# A nanobody against a bacterial response regulatory domain-containing protein

Target sequence: METSPKSILIIDDEEAIVLLLTTIFGLYGYTSHSCTQPLHAFRMAEELKPDLIILDIAMPEKDGYEICVELKASPSTRNIPIIMLTALALNQDRRKGLEAGADGFVFKPFDPQVVMAEIGRLLS

Starting nanobody, numbered sequentially along its chain: EVQLVESGGGLVQPGGSLRLSCTTSTSLSSITLVGWYRQAPGKQRELVASILNNGRAKYADSMKGRFTISRDNARNTVFLEMNNLTTEDTAVYYCNAISLRGGARASNYWGQGTQVTVSS

The two are predicted to dock like this:
């Protein structure tokens, strides 16, 4: 029986965050894909069917709350765990994420170990 | 603003070794991730190796076993030791630093690059 590496889709328009997360995920044995264009995020998630999604909230044209709602509404993607990256621990941001169906939160600036712990919790 | 200065490039024969240095203008301990990338003529930039502030390192598969990345916080320097070089290693090598300090967005810095040429 072969164990395939789990895959993570990173939805973040910020190149530095994508580079950092891609590096960290590779160190922990994950395969990663990135989407820097929020308008393409839903379709990319449907095509890739990743095991987990990292979703930035503050993006141009379409924010992470809107994308999270779409992903959780569709039968093809609703079961994929979503961790949202949020700039501040404001009650408004957390409440909006919970209402959109997010499965976890990581606050920026983040500690890489905190991100990996949240992923481990949701994929176990 | 963080400045990155690469050094240690040059001309080397196949089978030879080089040690690249990336010196940061600020404390290295405040930088989350430092990476070495390379770009050969007509090719896209590719990761060579990277190292987190906790010392964990990642290598591209093709460099595994030949290259070693390390950090020296006292000298604010990240090293790339390259062994058993071949002509396919000829490229400009760039240092990249990512810092998560200072708010919601990451700061991303690139050096100017140092040329490595492997030729007999």
């Amino acid at each position: 029986m072969e164990t395939s590496p789990k895959s993570i889709l990173i939805i973040d328009d910020e190149e530095a965050i994508v580079l950092l997360l891609t590096t960290i995920f590779g160190l922990y044995g994950y395969t990663s894909h990135s989407c820097t264009q929020p308008l393409h995020a839903f379709r990319m998630a449907e095509e890739l069917k990743p095991d987990l999604i990292i979703l930035d909230i503050a993006m141009p044209e379409k924010d992470g709350y809107e994308i999270c709602v779409e992903l959780k509404a569709s039968p093809s993607t609703r079961n994929i765990p979503i961790i949202m990256l949020t700039a501040l621990a404001l009650n408004q941001d957390r409440r909006k994420g919970l209402e959109a169906g997010a499965d976890g939160f990581v606050f920026k600036p983040f500690d890489p170990q905190v991100v990996m712990a949240e992923i481990g919790r949701l994929l176990s | 603003e963080v400045q990155l200065v690469e050094s240690g490039g040059g001309l080397v024969q196949p089978g030879g070794s080089l040690r690249l240095s990336c010196t940061t203008s600020t404390s290295l301990s405040s930088i989350t991730l430092v990476g070495w990338y390379r770009q050969a003529p007509g090719k896209q930039r590719e990761l060579v190796a990277s190292i987190l502030n906790n010392g964990r390192a990642k290598y591209a598969d093709s460099m595994k076993g030949r290259f070693t990345i390390s950090r020296d916080n006292a000298r604010n320097t990240v090293f790339l030791e390259m062994n058993n070089l071949t002509t396919e290693d000829t490229a400009v090598y760039y240092c990249n630093a990512i810092s998560l300090r200072g708010g919601a967005r990451a700061s991303n810095y690139w050096g100017q690059g140092t040329q490595v040429t492997v030729s007999s």

All structures and outcomes described here were computed from predicted models of the binding interface, and none was measured.

## CDR3 and CDR1 against the target's helical face

The first mutant carried A106→S in the binder's CDR3, and its predicted binding was weaker than that of the starting design, the initial baseline. A106 had rested against target I17 while its backbone hydrogen-bonded to target E14. The mutant could not be placed reliably on the target. Serine keeps the same backbone groups, so its hydroxyl may simply have been a poor neighbor for isoleucine.

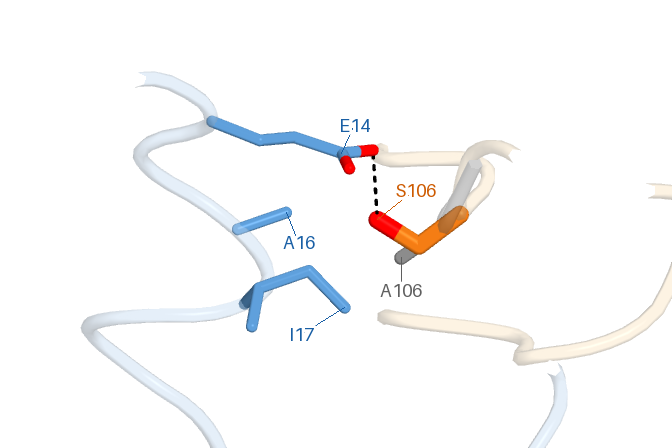
Binder A106→S near target E14, A16 and I17, with the old side chain in gray, the new one in orange and target residues in blue. Only one of the repeated predictions is pictured each time, with dashes for its possible hydrogen bonds; some don't hold up in repeat predictions, and the text doesn't count them.

With L100→E, also in CDR3, predicted affinity was about unchanged, and the baseline stood. The leucine had lain against target L20 and F110. A charge beside these nonpolar residues would normally be costly, but the mutant's position was too uncertain to explain why no penalty appeared.

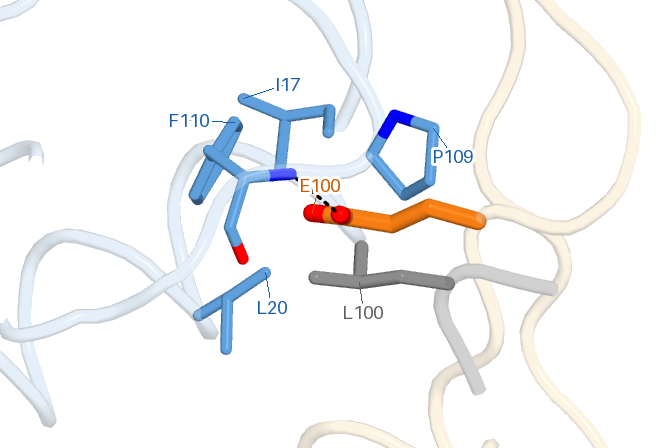
Binder L100→E with target I17, L20, P109 and F110.

In CDR1, the L33→Y mutant ranked lower. L33 had met L20 and T23 on the target helix, where a bulky aromatic ring may have lacked room, although no dependable model of the complex emerged.

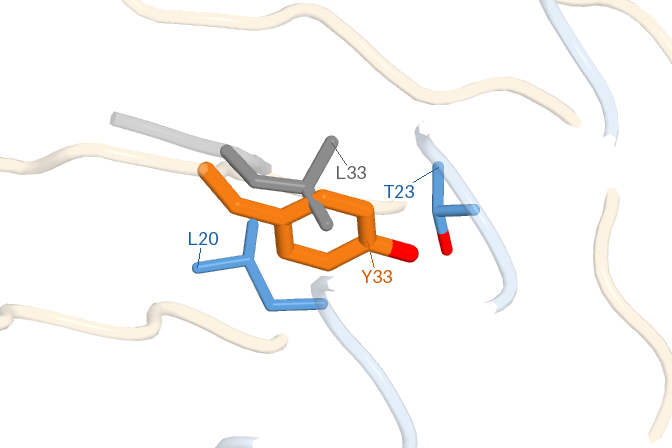
Binder L33→Y with target L20 and T23.

Predicted affinity also fell with L33→S, again without a well-defined binding arrangement. A short, polar serine probably could not cover target L20 and T23 as leucine had. L33 was retained.

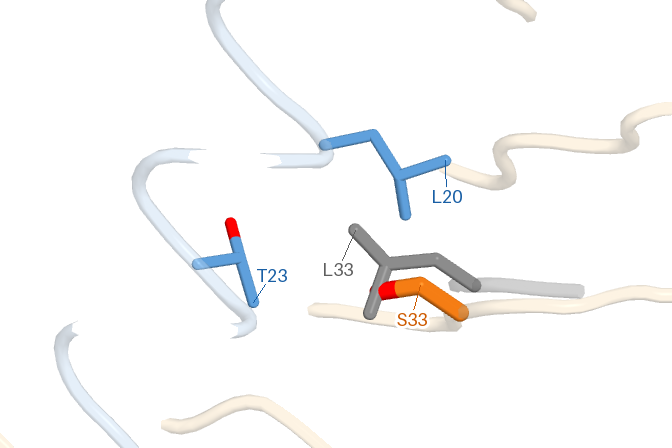
Binder L33→S with target L20 and T23.

## The rim of the interface in CDR2 and CDR3

The CDR2 substitution R56→L made predicted binding stronger. Arginine had contacted target Y28 without forming a salt bridge, whereas leucine touched both Y28 and L27. A nonpolar side chain of this reach plausibly suited the ring and its aliphatic neighbor better than a charged one. This mutant became the baseline.

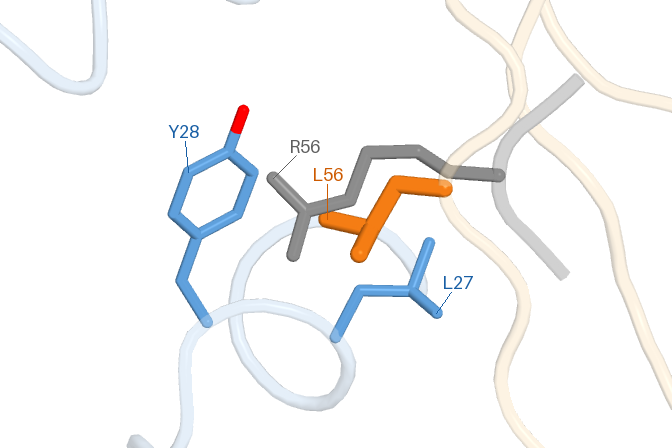
Binder R56→L with target L27 and Y28.

The next mutant combined L56→G with N108→Y and was expected to be a weaker binder. Glycine removed the side chain that had covered target L27 and Y28, while tyrosine added bulk at a CDR3 position that had touched target A16. The resulting model was unreliable, and either substitution could have been responsible. Neither was kept.

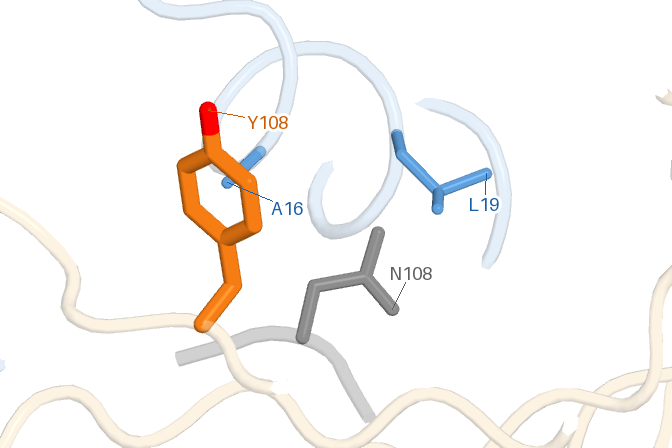
Binder N108→Y with target A16 and L19.

Predicted affinity rose with G102→I in CDR3. The glycine had made no consistent contact, but isoleucine reached P109 in a target loop, and binder L52 also came against target P112. Proline presents a nonpolar ring, so the gain probably came from burying more hydrophobic surface. I102 joined L56 in the baseline.

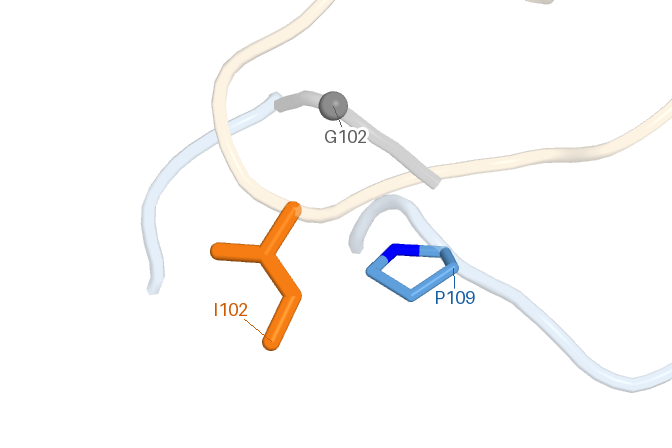
Binder G102→I beside target P109, with the old binder laid onto the new pose.

The N108→T mutant ranked lower and was set aside. Asparagine had sat against target A16, which threonine only grazed. Threonine branches close to the backbone and may have had too little reach.

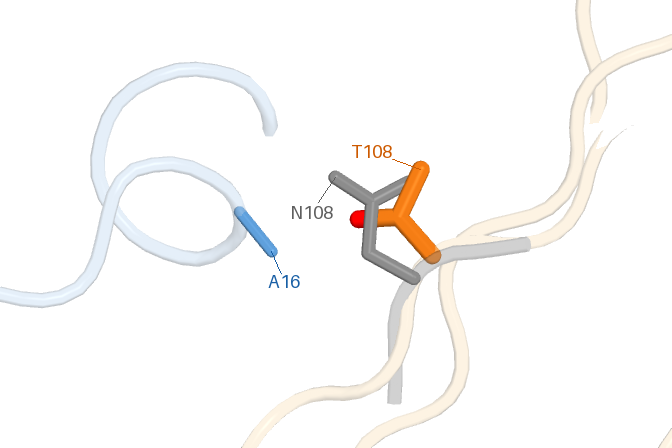
Binder N108→T with target A16.

At the same position, N108→L gave higher predicted affinity. Leucine made only light contact with target A16 and L19, while binder I98 settled against target L20 in this model. A longer, nonpolar side chain may have suited this hydrophobic edge or helped arrange CDR3, but such faint contacts did not fully explain the gain. L108 was carried forward.

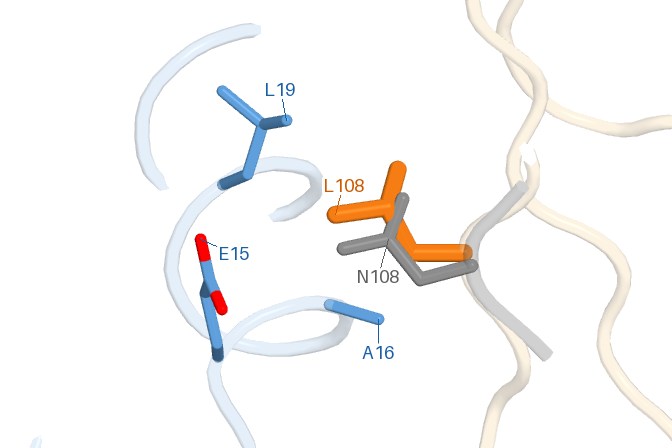
Binder N108→L with target E15, A16 and L19.

Reversing a charge in CDR2 with K58→D left predicted binding much the same. Both lysine and aspartate touched target L27, which has no charge to favor either. This suggested that the sign of the charge mattered little here, and the baseline kept K58.

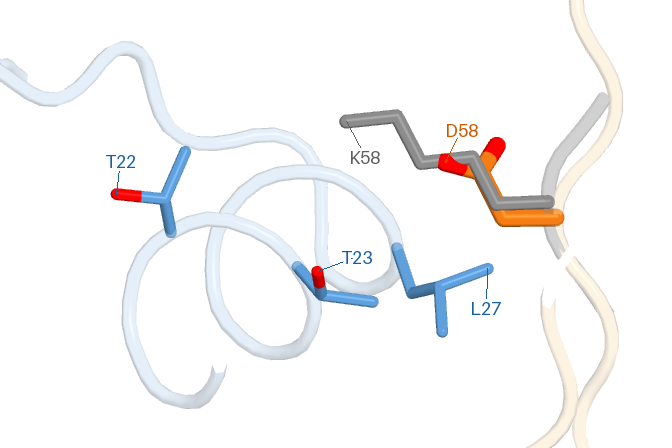
Binder K58→D with target T22, T23 and L27.

## Side-chain shape around target L20, L27 and Y28

With L33→I, predicted affinity fell sharply. Isoleucine still touched target L20 and T23, although binder L52 lost its contact with target P112. Because the two side chains are isomers, the likely difference was shape: isoleucine branches at the β-carbon, leucine one atom farther out. Together with the tyrosine and serine mutants, this pointed to a closely fitted site, and L33 stayed.

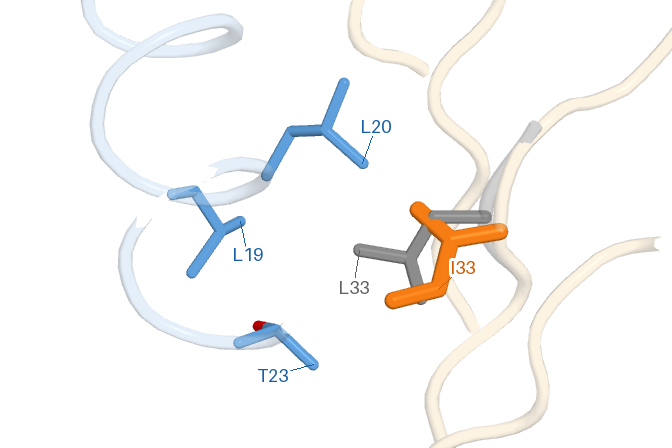
Binder L33→I with target L19, L20 and T23.

The double mutant L56→Y and L100→I ranked far lower. Tyrosine preserved the contact that L56 had made with target Y28. L100 had spanned target L20, P109 and F110, but isoleucine kept only P109 and touched I17 instead. Binder L52 again parted from target P112. Uncovering L20 and F110 was a plausible cause, though the tyrosine could also have contributed. Both substitutions were discarded.

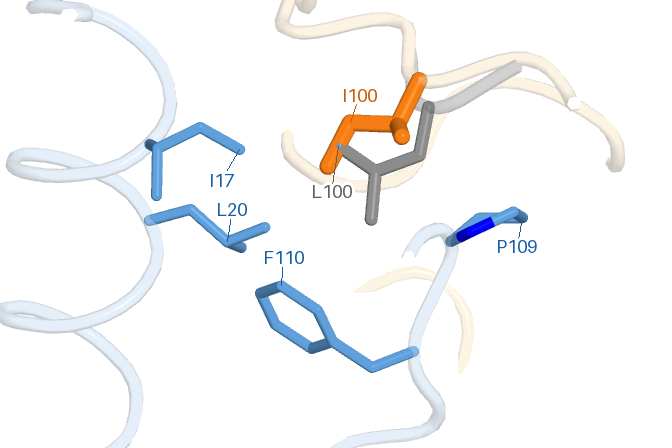
Binder L100→I with target I17, L20, P109 and F110.

Pairing T32→S in CDR1 with I98→V in CDR3 produced stronger predicted binding. Each substitution removed a methyl group. S32 still met target L20, and V98 kept target A16 and L20 while giving up L19, which binder L33 now reached. Binder N53 also formed a hydrogen bond with target D111. The smaller side chains may have let the surfaces fit more closely, but their separate effects were unknown. Binder L52 lost target P112 here too, so that contact was evidently dispensable. This double mutant became the baseline.

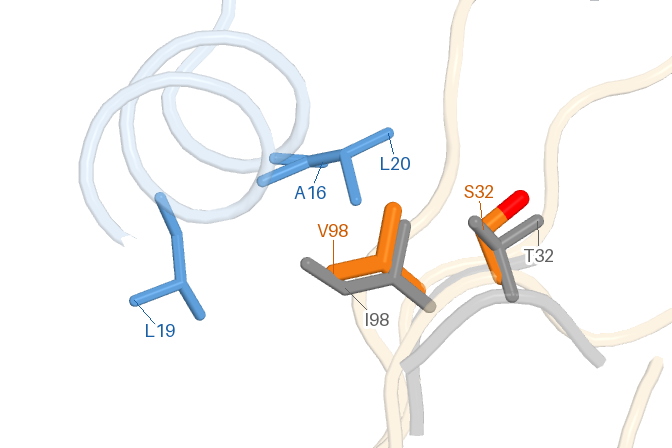
Binder I98→V and T32→S with target A16, L19 and L20.

The CDR2 mutant L52→Y was expected to be a much weaker binder. L52 had nestled among target T23, I24 and L27, and with tyrosine the nanobody had no clearly defined position on the target. The larger, rigid ring probably did not fit against this stretch of helix, so the leucine remained.

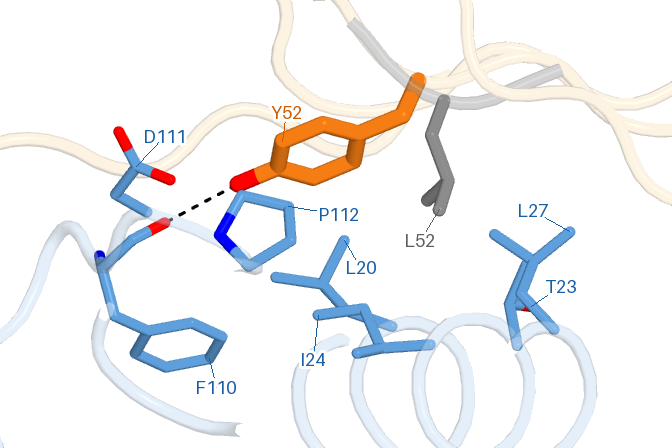
Binder L52→Y with target L20, T23, I24, L27, F110, D111 and P112.

Predicted affinity was lower when S32→G was combined with L100→I. Glycine only brushed target L20, and isoleucine held P109 but again lost L20 and F110. The hydrogen bond from binder N53 to target D111 disappeared, and a new contact between binder L108 and target L19 did not make up the difference. Both substitutions reduced coverage of L20, a possible shared cause, but neither was tested alone. The baseline was unchanged.

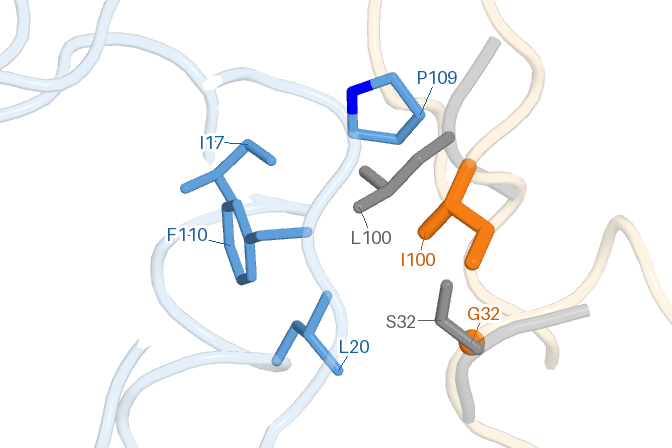
Binder L100→I and S32→G with target I17, L20, P109 and F110.

The L56→V mutant had far weaker predicted binding and was not kept. In the baseline, L56 lay against target Y28, whereas the shorter valine touched L27 instead. Binder L52 regained target P112 without rescuing the mutant. Since arginine and leucine had both reached Y28, the result suggested that position 56 needed length as well as hydrophobicity.

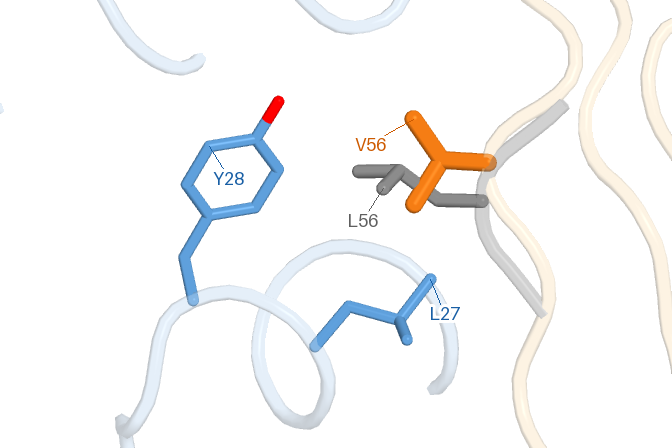
Binder L56→V with target L27 and Y28.

## What the target asks of a binder

The best design carried T32→S, R56→L, I98→V, G102→I and N108→L. It ranked far higher than the starting nanobody, and its interface was modelled with confidence.

Final sequence: EVQLVESGGGLVQPGGSLRLSCTTSTSLSSISLVGWYRQAPGKQRELVASILNNGLAKYADSMKGRFTISRDNARNTVFLEMNNLTTEDTAVYYCNAVSLRIGARASLYWGQGTQVTVSS

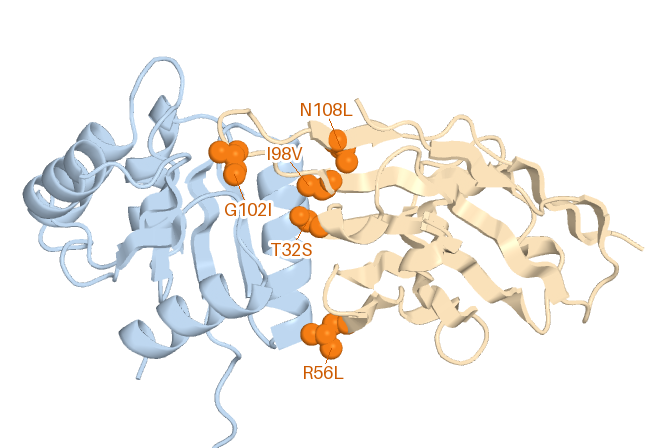
The whole final complex, with the target in pale blue, the binder in pale orange and the side chains that differ from the start as orange spheres.

The predictions favored a closely fitted aliphatic surface over the target helix running from A16 to Y28. Binder S32, L33, V98 and L100 surrounded target L20, while L52 covered T23, I24 and L27, and L56 reached Y28. Leucine was preferred at binder positions 33, 52 and 56. It also spanned target L20 and F110 from position 100 as isoleucine did not, although the neutral glutamate result left that position's requirements less certain. The smaller S32 and V98 were favored as a pair.

At the rim, the predictions favored isoleucine at binder position 102 against target P109, alanine at 106 beside target I17, and leucine at 108, although that residue made no firm contact in the final model. Position 58 tolerated either charge. The polar contacts were salt bridges from binder R105 to target D13 and E14, a hydrogen bond from the binder A106 backbone to E14, and another from binder N53 to target D111. R105 and N53 were never varied, so their importance was untested.

The substitutions to avoid, by these predictions, were tyrosine at binder positions 33 and 52, serine at 33 and 106, and β-branched residues at 33, 56 and 108. Even the seemingly conservative L33→I and L56→V carried large predicted penalties, suggesting that this target selected for the reach and shape of a side chain as well as its hydrophobicity.